Client: The target is competence protein ComFB from Gemmatimonadota: MIVNVMEHHVVEAYERLKAIVADFEDSPEHREDVVVYALNRLPPKYVVTHEGKAVTEAALDAPQHRTAIEVQVIEALRQVARVPRSKRRHSQGGG

My starting design is a 63-residue minibinder: SNPYPDSDIQRFARQFAGALKDVSPREREAFRQVVKRKVARIPGGEEFIDDAFDRALAIIAAQ

Co-folded model of the target and the binder:
């Protein structure tokens, strides 16, 4: 099974960072928006085997790589907080 | 001292500044600590974060 190693790192960062953005509305839909936003702005790291995953995780063990993940997630949280789905759904015409 | 290239530190300083300019000082410090914990076991990792963050705060203050 092909897996992008960055996915679980982004999800873990989301769970740690979401409380920092005071205006962020935590919902399953907003979690998906944040995760997708961040993943699309990070280099993907596709692996197939347990050994390939282990090698890739070791290569990510540098502060530049770890920091890049955290930066993209906090930026994604800010973007989603600016225009949440709840406000988009409530902004239908005819009220 | 910080063992990482100055260009990497400055690049992340600019990224931190952009990501954090609209959050409170308390929220900025919380983010610093979260990121420092993630890199705590990497040689020089905490120094990298502190240096990049100090520069980011200077960038934000200059705006």
């Amino acid at each position: 099974m092909i897996v992008n190693v960055m996915e679980h790192h982004v999800v873990e960062a989301y769970e740690r960072l979401k409380a920092i953005v005071a205006d962020f509305e935590d919902s399953p839909e907003h979690r998906e928006d944040v995760v997708v936003y961040a993943l699309n702005r990070l280099p993907p790291k596709y692996v197939v085997t347990h050994e390939g995953k282990a090698v890739t995780e070791a290569a990510l063990d540098a502060p530049q790589h770890r920091t890049a993940i955290e930066v993209q997630v906090i930026e994604a949280l800010r973007q989603v907080a600016r225009v949440p789905r709840s406000k988009r759904r409530h902004s239908q015409g005819g009220g | 001292s910080n063992p990482y290239p100055d260009s990497d530190i400055q690049r992340f300083a600019r990224q931190f500044a952009g990501a954090l300019k609209d959050v409170s000082p308390r929220e900025r410090e919380a983010f610093r600590q979260v990121v420092k914990r993630k890199v705590a076991r990497i040689p020089g990792g905490e120094e990298f974060i502190d240096d990049a963050f100090d520069r980011a705060l200077a960038i934000i203050a200059a705006q």

Where does it sit?

Consultant: On a mostly helical surface. Target L17, I20, P63, T67, V71 and I74 offer nonpolar packing, alongside the charged R16, E70, E75 and R78. All structures and binding outcomes here are computed, not measured. Each candidate is made from the best so far, the working design, and compared with it.

Client: Binder D22, in a loop, forms a salt bridge with target R78. Does D22K retain less affinity than the start?

Consultant: Yes, far less is predicted, and no reliable pose emerges. Lysine probably turns an attraction to R78 into repulsion.

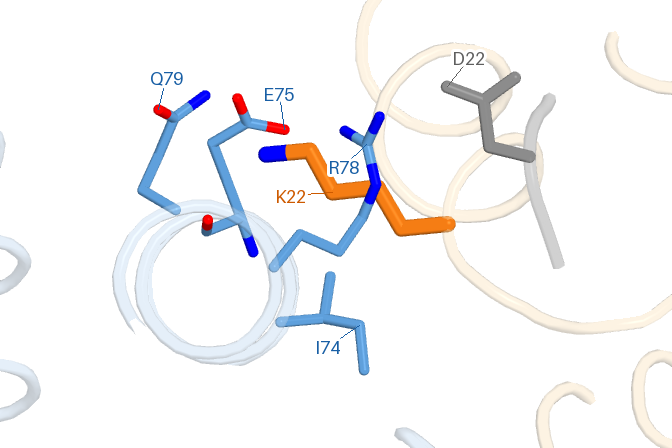
D22K laid onto the earlier pose, with the old side chain gray, the new one orange, and target I74, E75, R78 and Q79 blue. Only one of the repeated predictions is pictured each time, with dashes for its possible hydrogen bonds; a bond that most other predictions lack is treated as absent in the text.

Client: Binder E27, in helix 2, rests against target I20 and hydrogen-bonds to the backbone of target A22. How does E27D stack up on binding?

Consultant: Far behind in the prediction, with no dependable pose. The charge is unchanged, so aspartate may simply be too short.

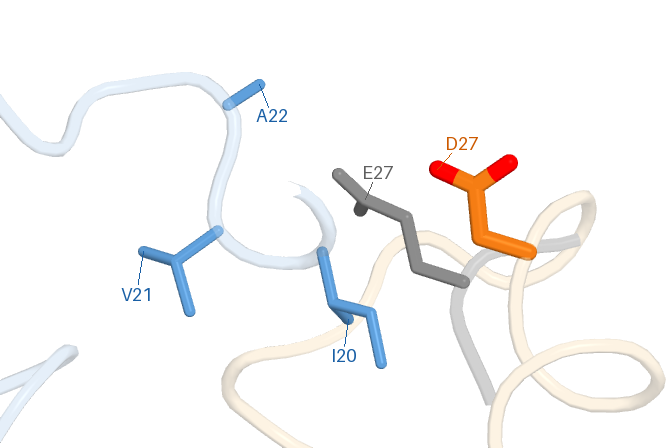
E27D laid onto the earlier pose, beside target I20, V21 and A22.

Client: At that same position, is E27R likely to strengthen binding?

Consultant: No, it probably weakens it. The modelled placement is uncertain, but a long, positive side chain may suit this spot poorly.

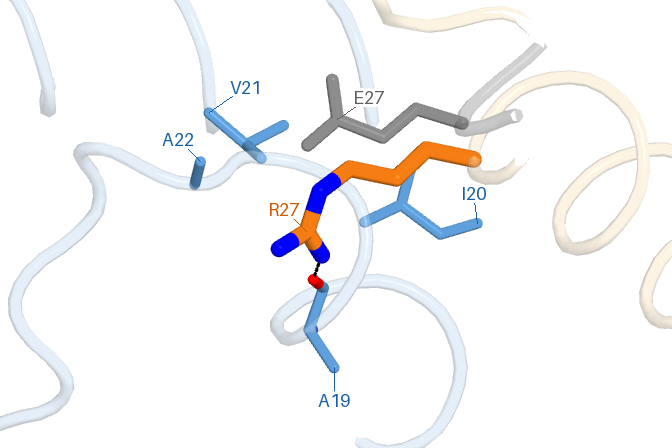
E27R beside target I20, V21 and A22.

Client: Binder F48, in helix 3, lies against target P63 and Q64. How would you characterise the impact of F48Q on the bound state?

Consultant: It is predicted to be greatly destabilised, with no trustworthy pose. A flexible amide presumably cannot replace the ring's broad face against proline.

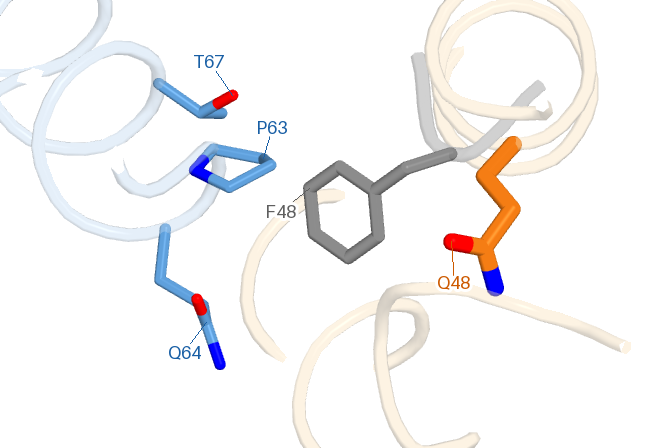
F48Q with target P63, Q64 and T67.

Client: Binder loop residue I42 contacts target D61, A62 and P63, while E27 meets target I20 and A22. Could E27D+I42F give a tighter hold?

Consultant: No, the predicted hold stays similar, but in a different pose. F42 meets target H50, and D27 has no lasting contact. This says little about the original site, and the start remains the working design.

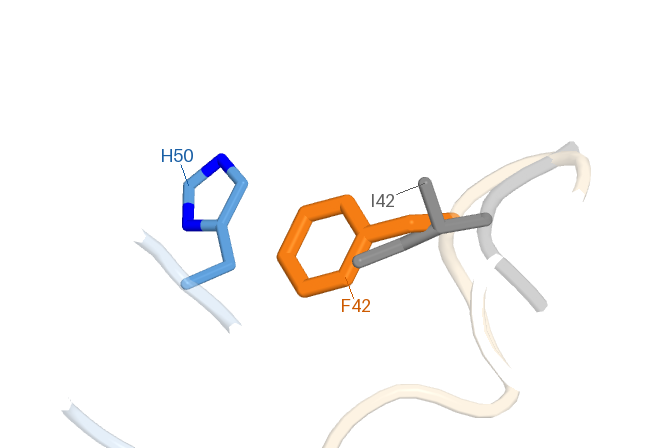
I42F near target H50, with the old binder laid onto the new pose.

Client: Binder K38, in helix 2, lies against target R16, also positive. Does K38S retain less affinity?

Consultant: No, it is predicted to hold more, and becomes the working design. S38 only grazes target R16, R66 and E70. Binder G18 loses its backbone hydrogen bond to target R78, and binder I49 leaves target T67. Relief of charge repulsion probably outweighs those losses.

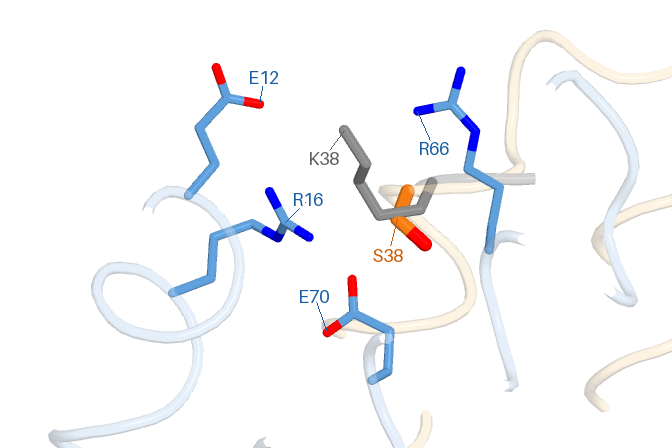
K38S with target R16, R66 and E70.

Client: Binder F16, in helix 1, covers target T67 and V71. How does F16L stack up against the working design?

Consultant: Behind it on predicted binding. L16 just brushes target V71, and binder D8 and F12 lose target Q64. Binder F31 gains target V71, and V35 and I49 gain target T67, but that apparently cannot replace the ring's coverage.

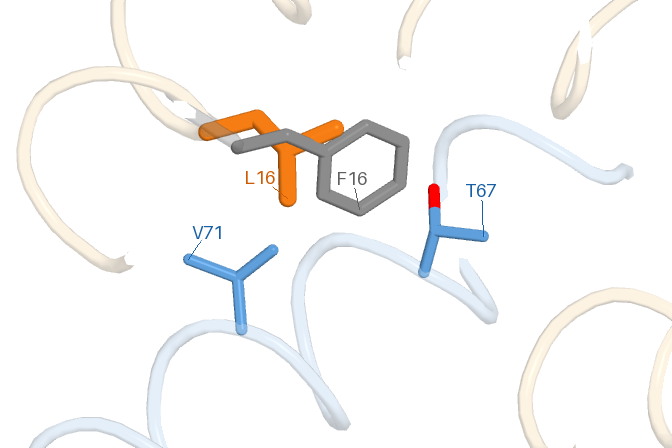
F16L with target T67 and V71.

Client: Binder A19, in helix 1, touches target E75, and its backbone hydrogen-bonds to target R78. I42 still meets target D61 through P63. Is A19V+I42V likely to strengthen binding?

Consultant: No, much weaker binding is expected, with no reliable pose. Valine might disturb the helix at 19 or underfill the space at 42, but the effects cannot be separated.

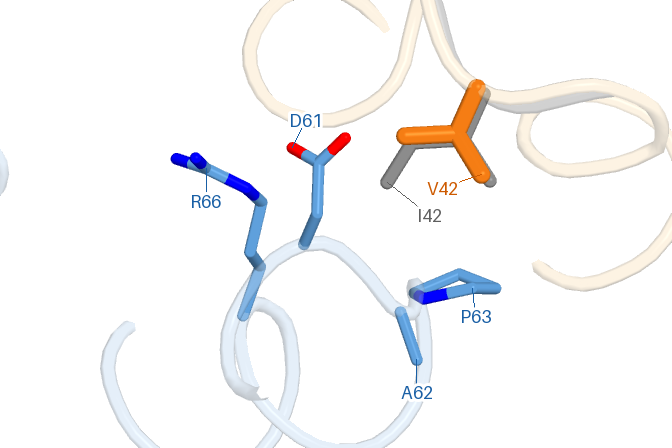
I42V with target D61, A62, P63 and R66.

Client: Binder G45, in helix 3, scarcely reaches target P63. What does G45S do to the bound state?

Consultant: It destabilises the modelled complex. S45 settles against P63, but binder D8 loses its hydrogen bond and packing with target Q64. The added side chain may nudge the binder out of position.

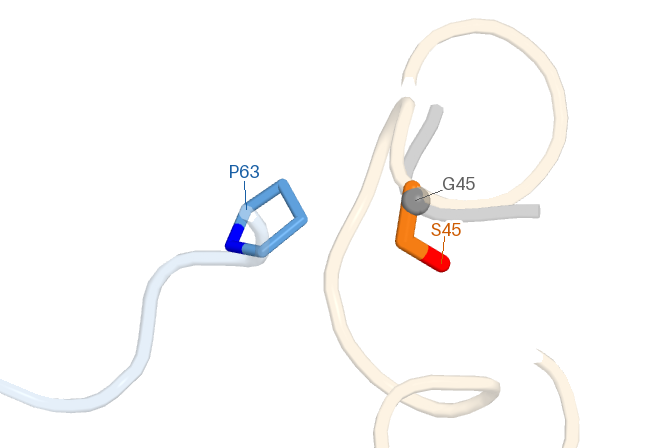
G45S beside target P63.

Client: Binder F12, in helix 1, contacts target Q64, T67 and A68, and V35, in helix 2, touches target E70. Could F12A+V35S tighten the hold?

Consultant: Yes, a far tighter hold is predicted, and both swaps join the working design. A12 keeps only T67, S35 hydrogen-bonds to E70, and binder F31 gains target I20. Binder D8 loses target Q64, and A19 loses its bond to target R78. A hydroxyl plausibly suits E70's carboxylate better than valine does, though neither swap can be credited alone.

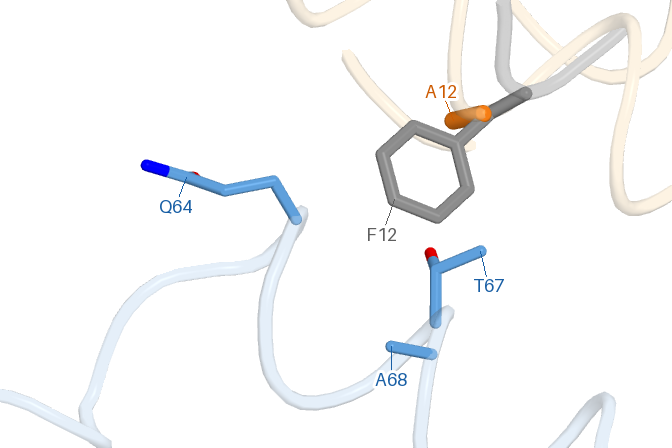
F12A with target Q64, T67 and A68.

Client: Binder S38 now hydrogen-bonds to target E70. Does S38T retain less affinity?

Consultant: No, the computed affinity is about the same, so serine stays. T38 keeps that bond, adds one to target R16, and nestles against target R66 and E70. The extra contacts bring no evident gain, so a small, uncharged side chain may be enough.

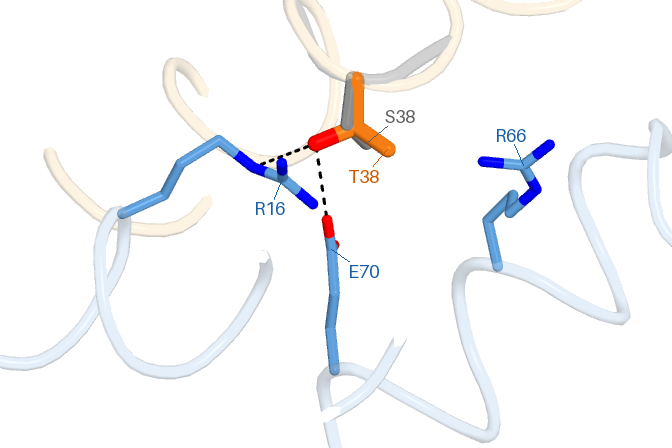
S38T with target R16, R66 and E70.

Client: Binder loop residue Y4 touches target P63, and E27 touches target I20. How does Y4I+E27S compare on binding?

Consultant: It is predicted to fall behind. I4 keeps P63, S27 hydrogen-bonds to I20's backbone, and binder A19 gains a backbone bond to target E75. Smaller side chains may bury less surface, but either swap could be responsible.

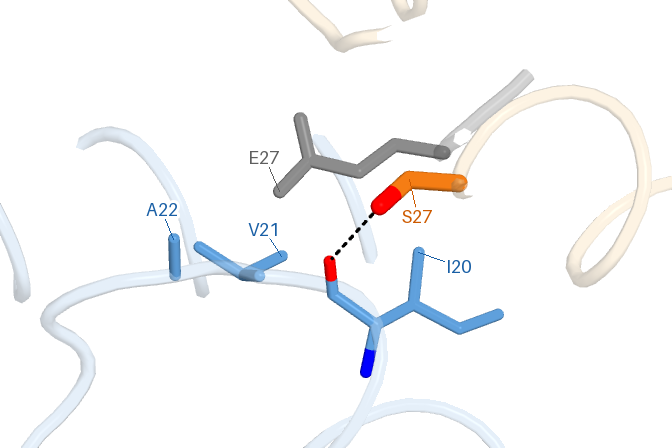
E27S with target I20, V21 and A22.

Client: Binder F48 still lies against target P63 and Q64. Is F48L likely to strengthen binding?

Consultant: No, it is predicted to weaken it greatly. L48 keeps P63 but loses Q64, while binder I42 picks up P63. Being hydrophobic seems insufficient here without the ring's size and shape.

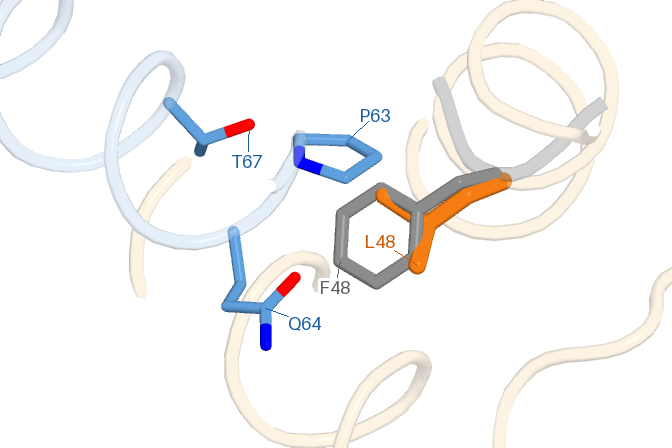
F48L with target P63, Q64 and T67.

Client: Binder A19 touches target E75, and D22 now only skims target R78. How does A19R+D22G affect the bound state?

Consultant: Its computed stability is essentially unaltered, so neither swap is kept. R19 forms a salt bridge with target E75, contacts target V71 and I74, and hydrogen-bonds to V71's backbone. Its own backbone bonds to R78, which also gains a salt bridge from binder E27. G22 makes no lasting contact. The cost of ordering and desolvating an arginine may offset these additions.

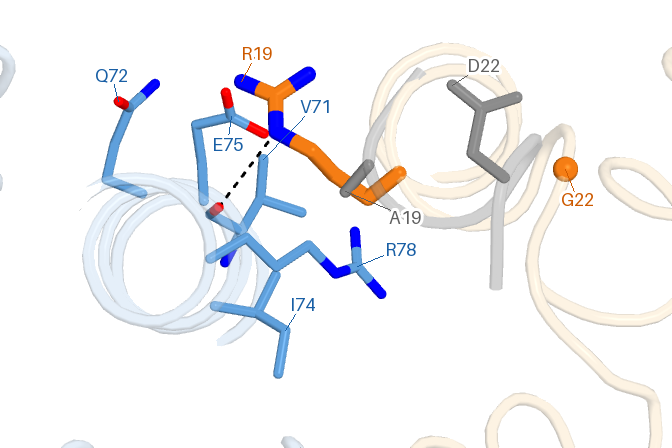
A19R+D22G with target V71, I74, E75 and R78.

Client: Binder loop residue V23 leans on target R78. Could V23L give a tighter hold?

Consultant: Yes, the predicted hold is tighter, and the working design takes this swap. L23 reaches target I74 as well as R78, and binder E27 regains its bond to target A22's backbone. Leucine's extra length probably covers more nonpolar surface.

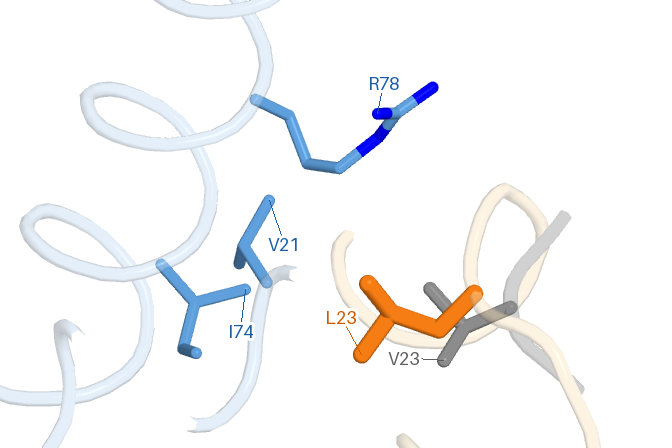
V23L with target V21, I74 and R78.

Client: With binder E27 again meeting target I20 and A22, does E27Q retain less affinity?

Consultant: No, about the same is predicted, and glutamate stays. Q27 lies against I20 and bonds to its backbone instead. Binder A19, L23 and V34 lose target E75, I74 and I20 respectively, at no evident cost. Taken with the earlier swaps, this suggests length matters more than negative charge at 27.

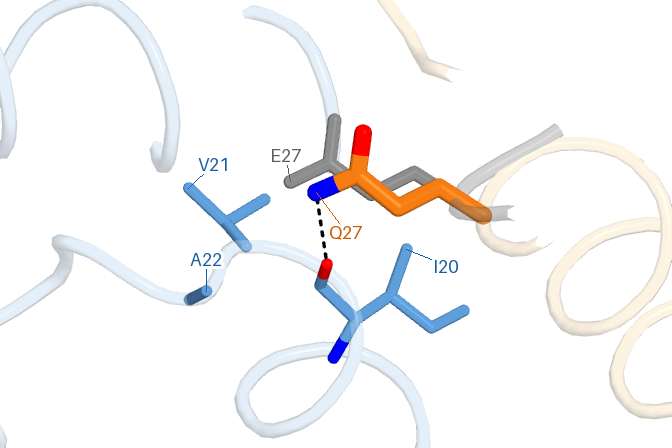
E27Q with target I20, V21 and A22.

Client: Binder D22 lightly brushes target R78 and R82. How does D22G alone stack up?

Consultant: Roughly level on predicted binding, so it is not kept. G22's backbone hydrogen-bonds to R78, while binder A19 loses target E75. Aspartate looks dispensable in this design, which suggests that lysine's penalty comes largely from its positive charge.

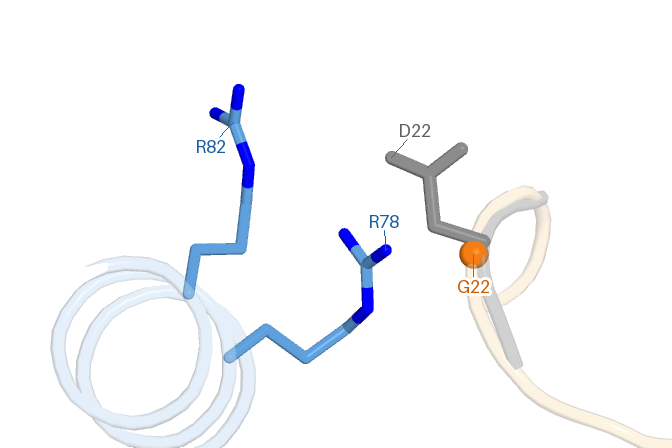
D22G with target R78 and R82.

Client: Binder F31, in helix 2, contacts target L17, E70 and I74, and F48 meets target P63 and Q64. Is F31M+F48Y likely to strengthen binding?

Consultant: No, weaker binding is expected. M31 trades L17 for target I20, Y48 keeps both partners, and binder A19 and L23 lose target E75 and I74 respectively. The cause could be the missing ring at 31, the added hydroxyl at 48, or both.

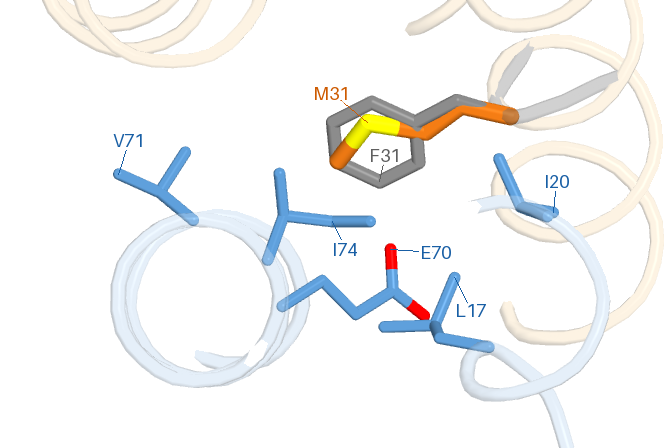
F31M with target L17, I20, E70 and I74.

Client: From that same F48 contact with target P63 and Q64, how would you characterise the impact of F48V?

Consultant: The modelled bound state is greatly destabilised. V48 hardly reaches P63, and binder L23 loses target I74. Like glutamine and leucine, valine seems unable to fill the ring's place.

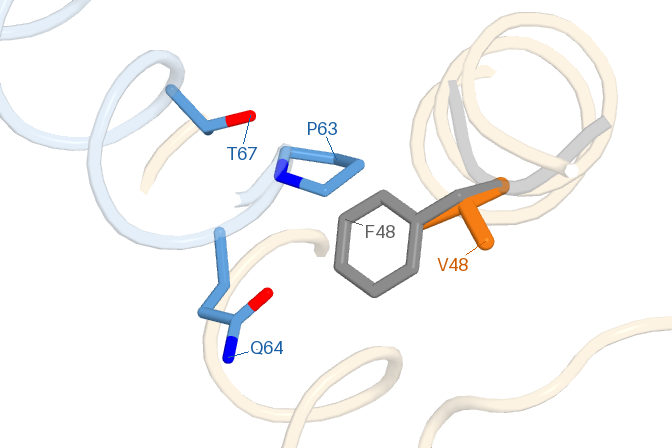
F48V with target P63, Q64 and T67.

Client: Which design comes out best overall?

Consultant: The one carrying F12A+V23L+V35S+K38S, predicted to bind far better than the start, with a confidently modelled interface: SNPYPDSDIQRAARQFAGALKDLSPREREAFRQVSKRSVARIPGGEEFIDDAFDRALAIIAAQ

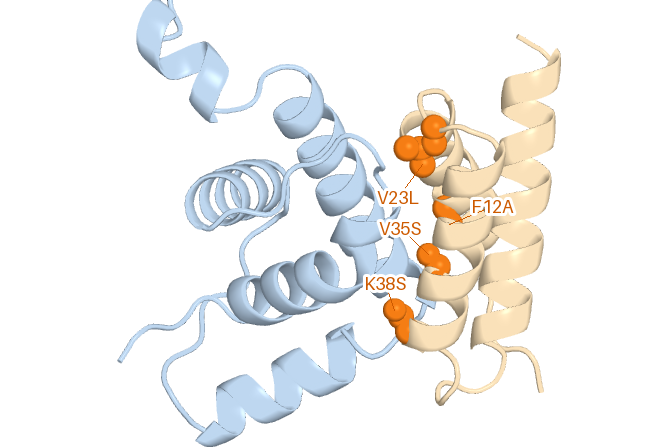
The whole final complex, with the target pale blue, the binder pale orange, and side chains that differ from the start as orange spheres.

Client: What does this target want from a binder?

Consultant: The predictions favor broad nonpolar packing with small polar partners for target E70. The clearest preference is phenylalanine at binder 48, against target P63 and Q64, with binder Y4, V39 and I42 also surrounding that proline. They favor phenylalanine at 16 over target T67 and V71, and leucine at 23 reaching target I74 and R78. Binder F31 spans target L17, E70 and I74, though its evidence comes from a paired swap.

Serines at binder 35 and 38 hydrogen-bond to target E70, and threonine also serves at 38. The support for serine at 35 is shared with alanine at 12. Binder 27 suits glutamate or glutamine, lying along target I20.

The predictions argue against lysine at binder 22 or 38, beside target arginines, and against aspartate or arginine at 27, serine replacing glycine at 45, and smaller side chains at 16 or 48. Added contacts alone are no assurance of better predicted binding.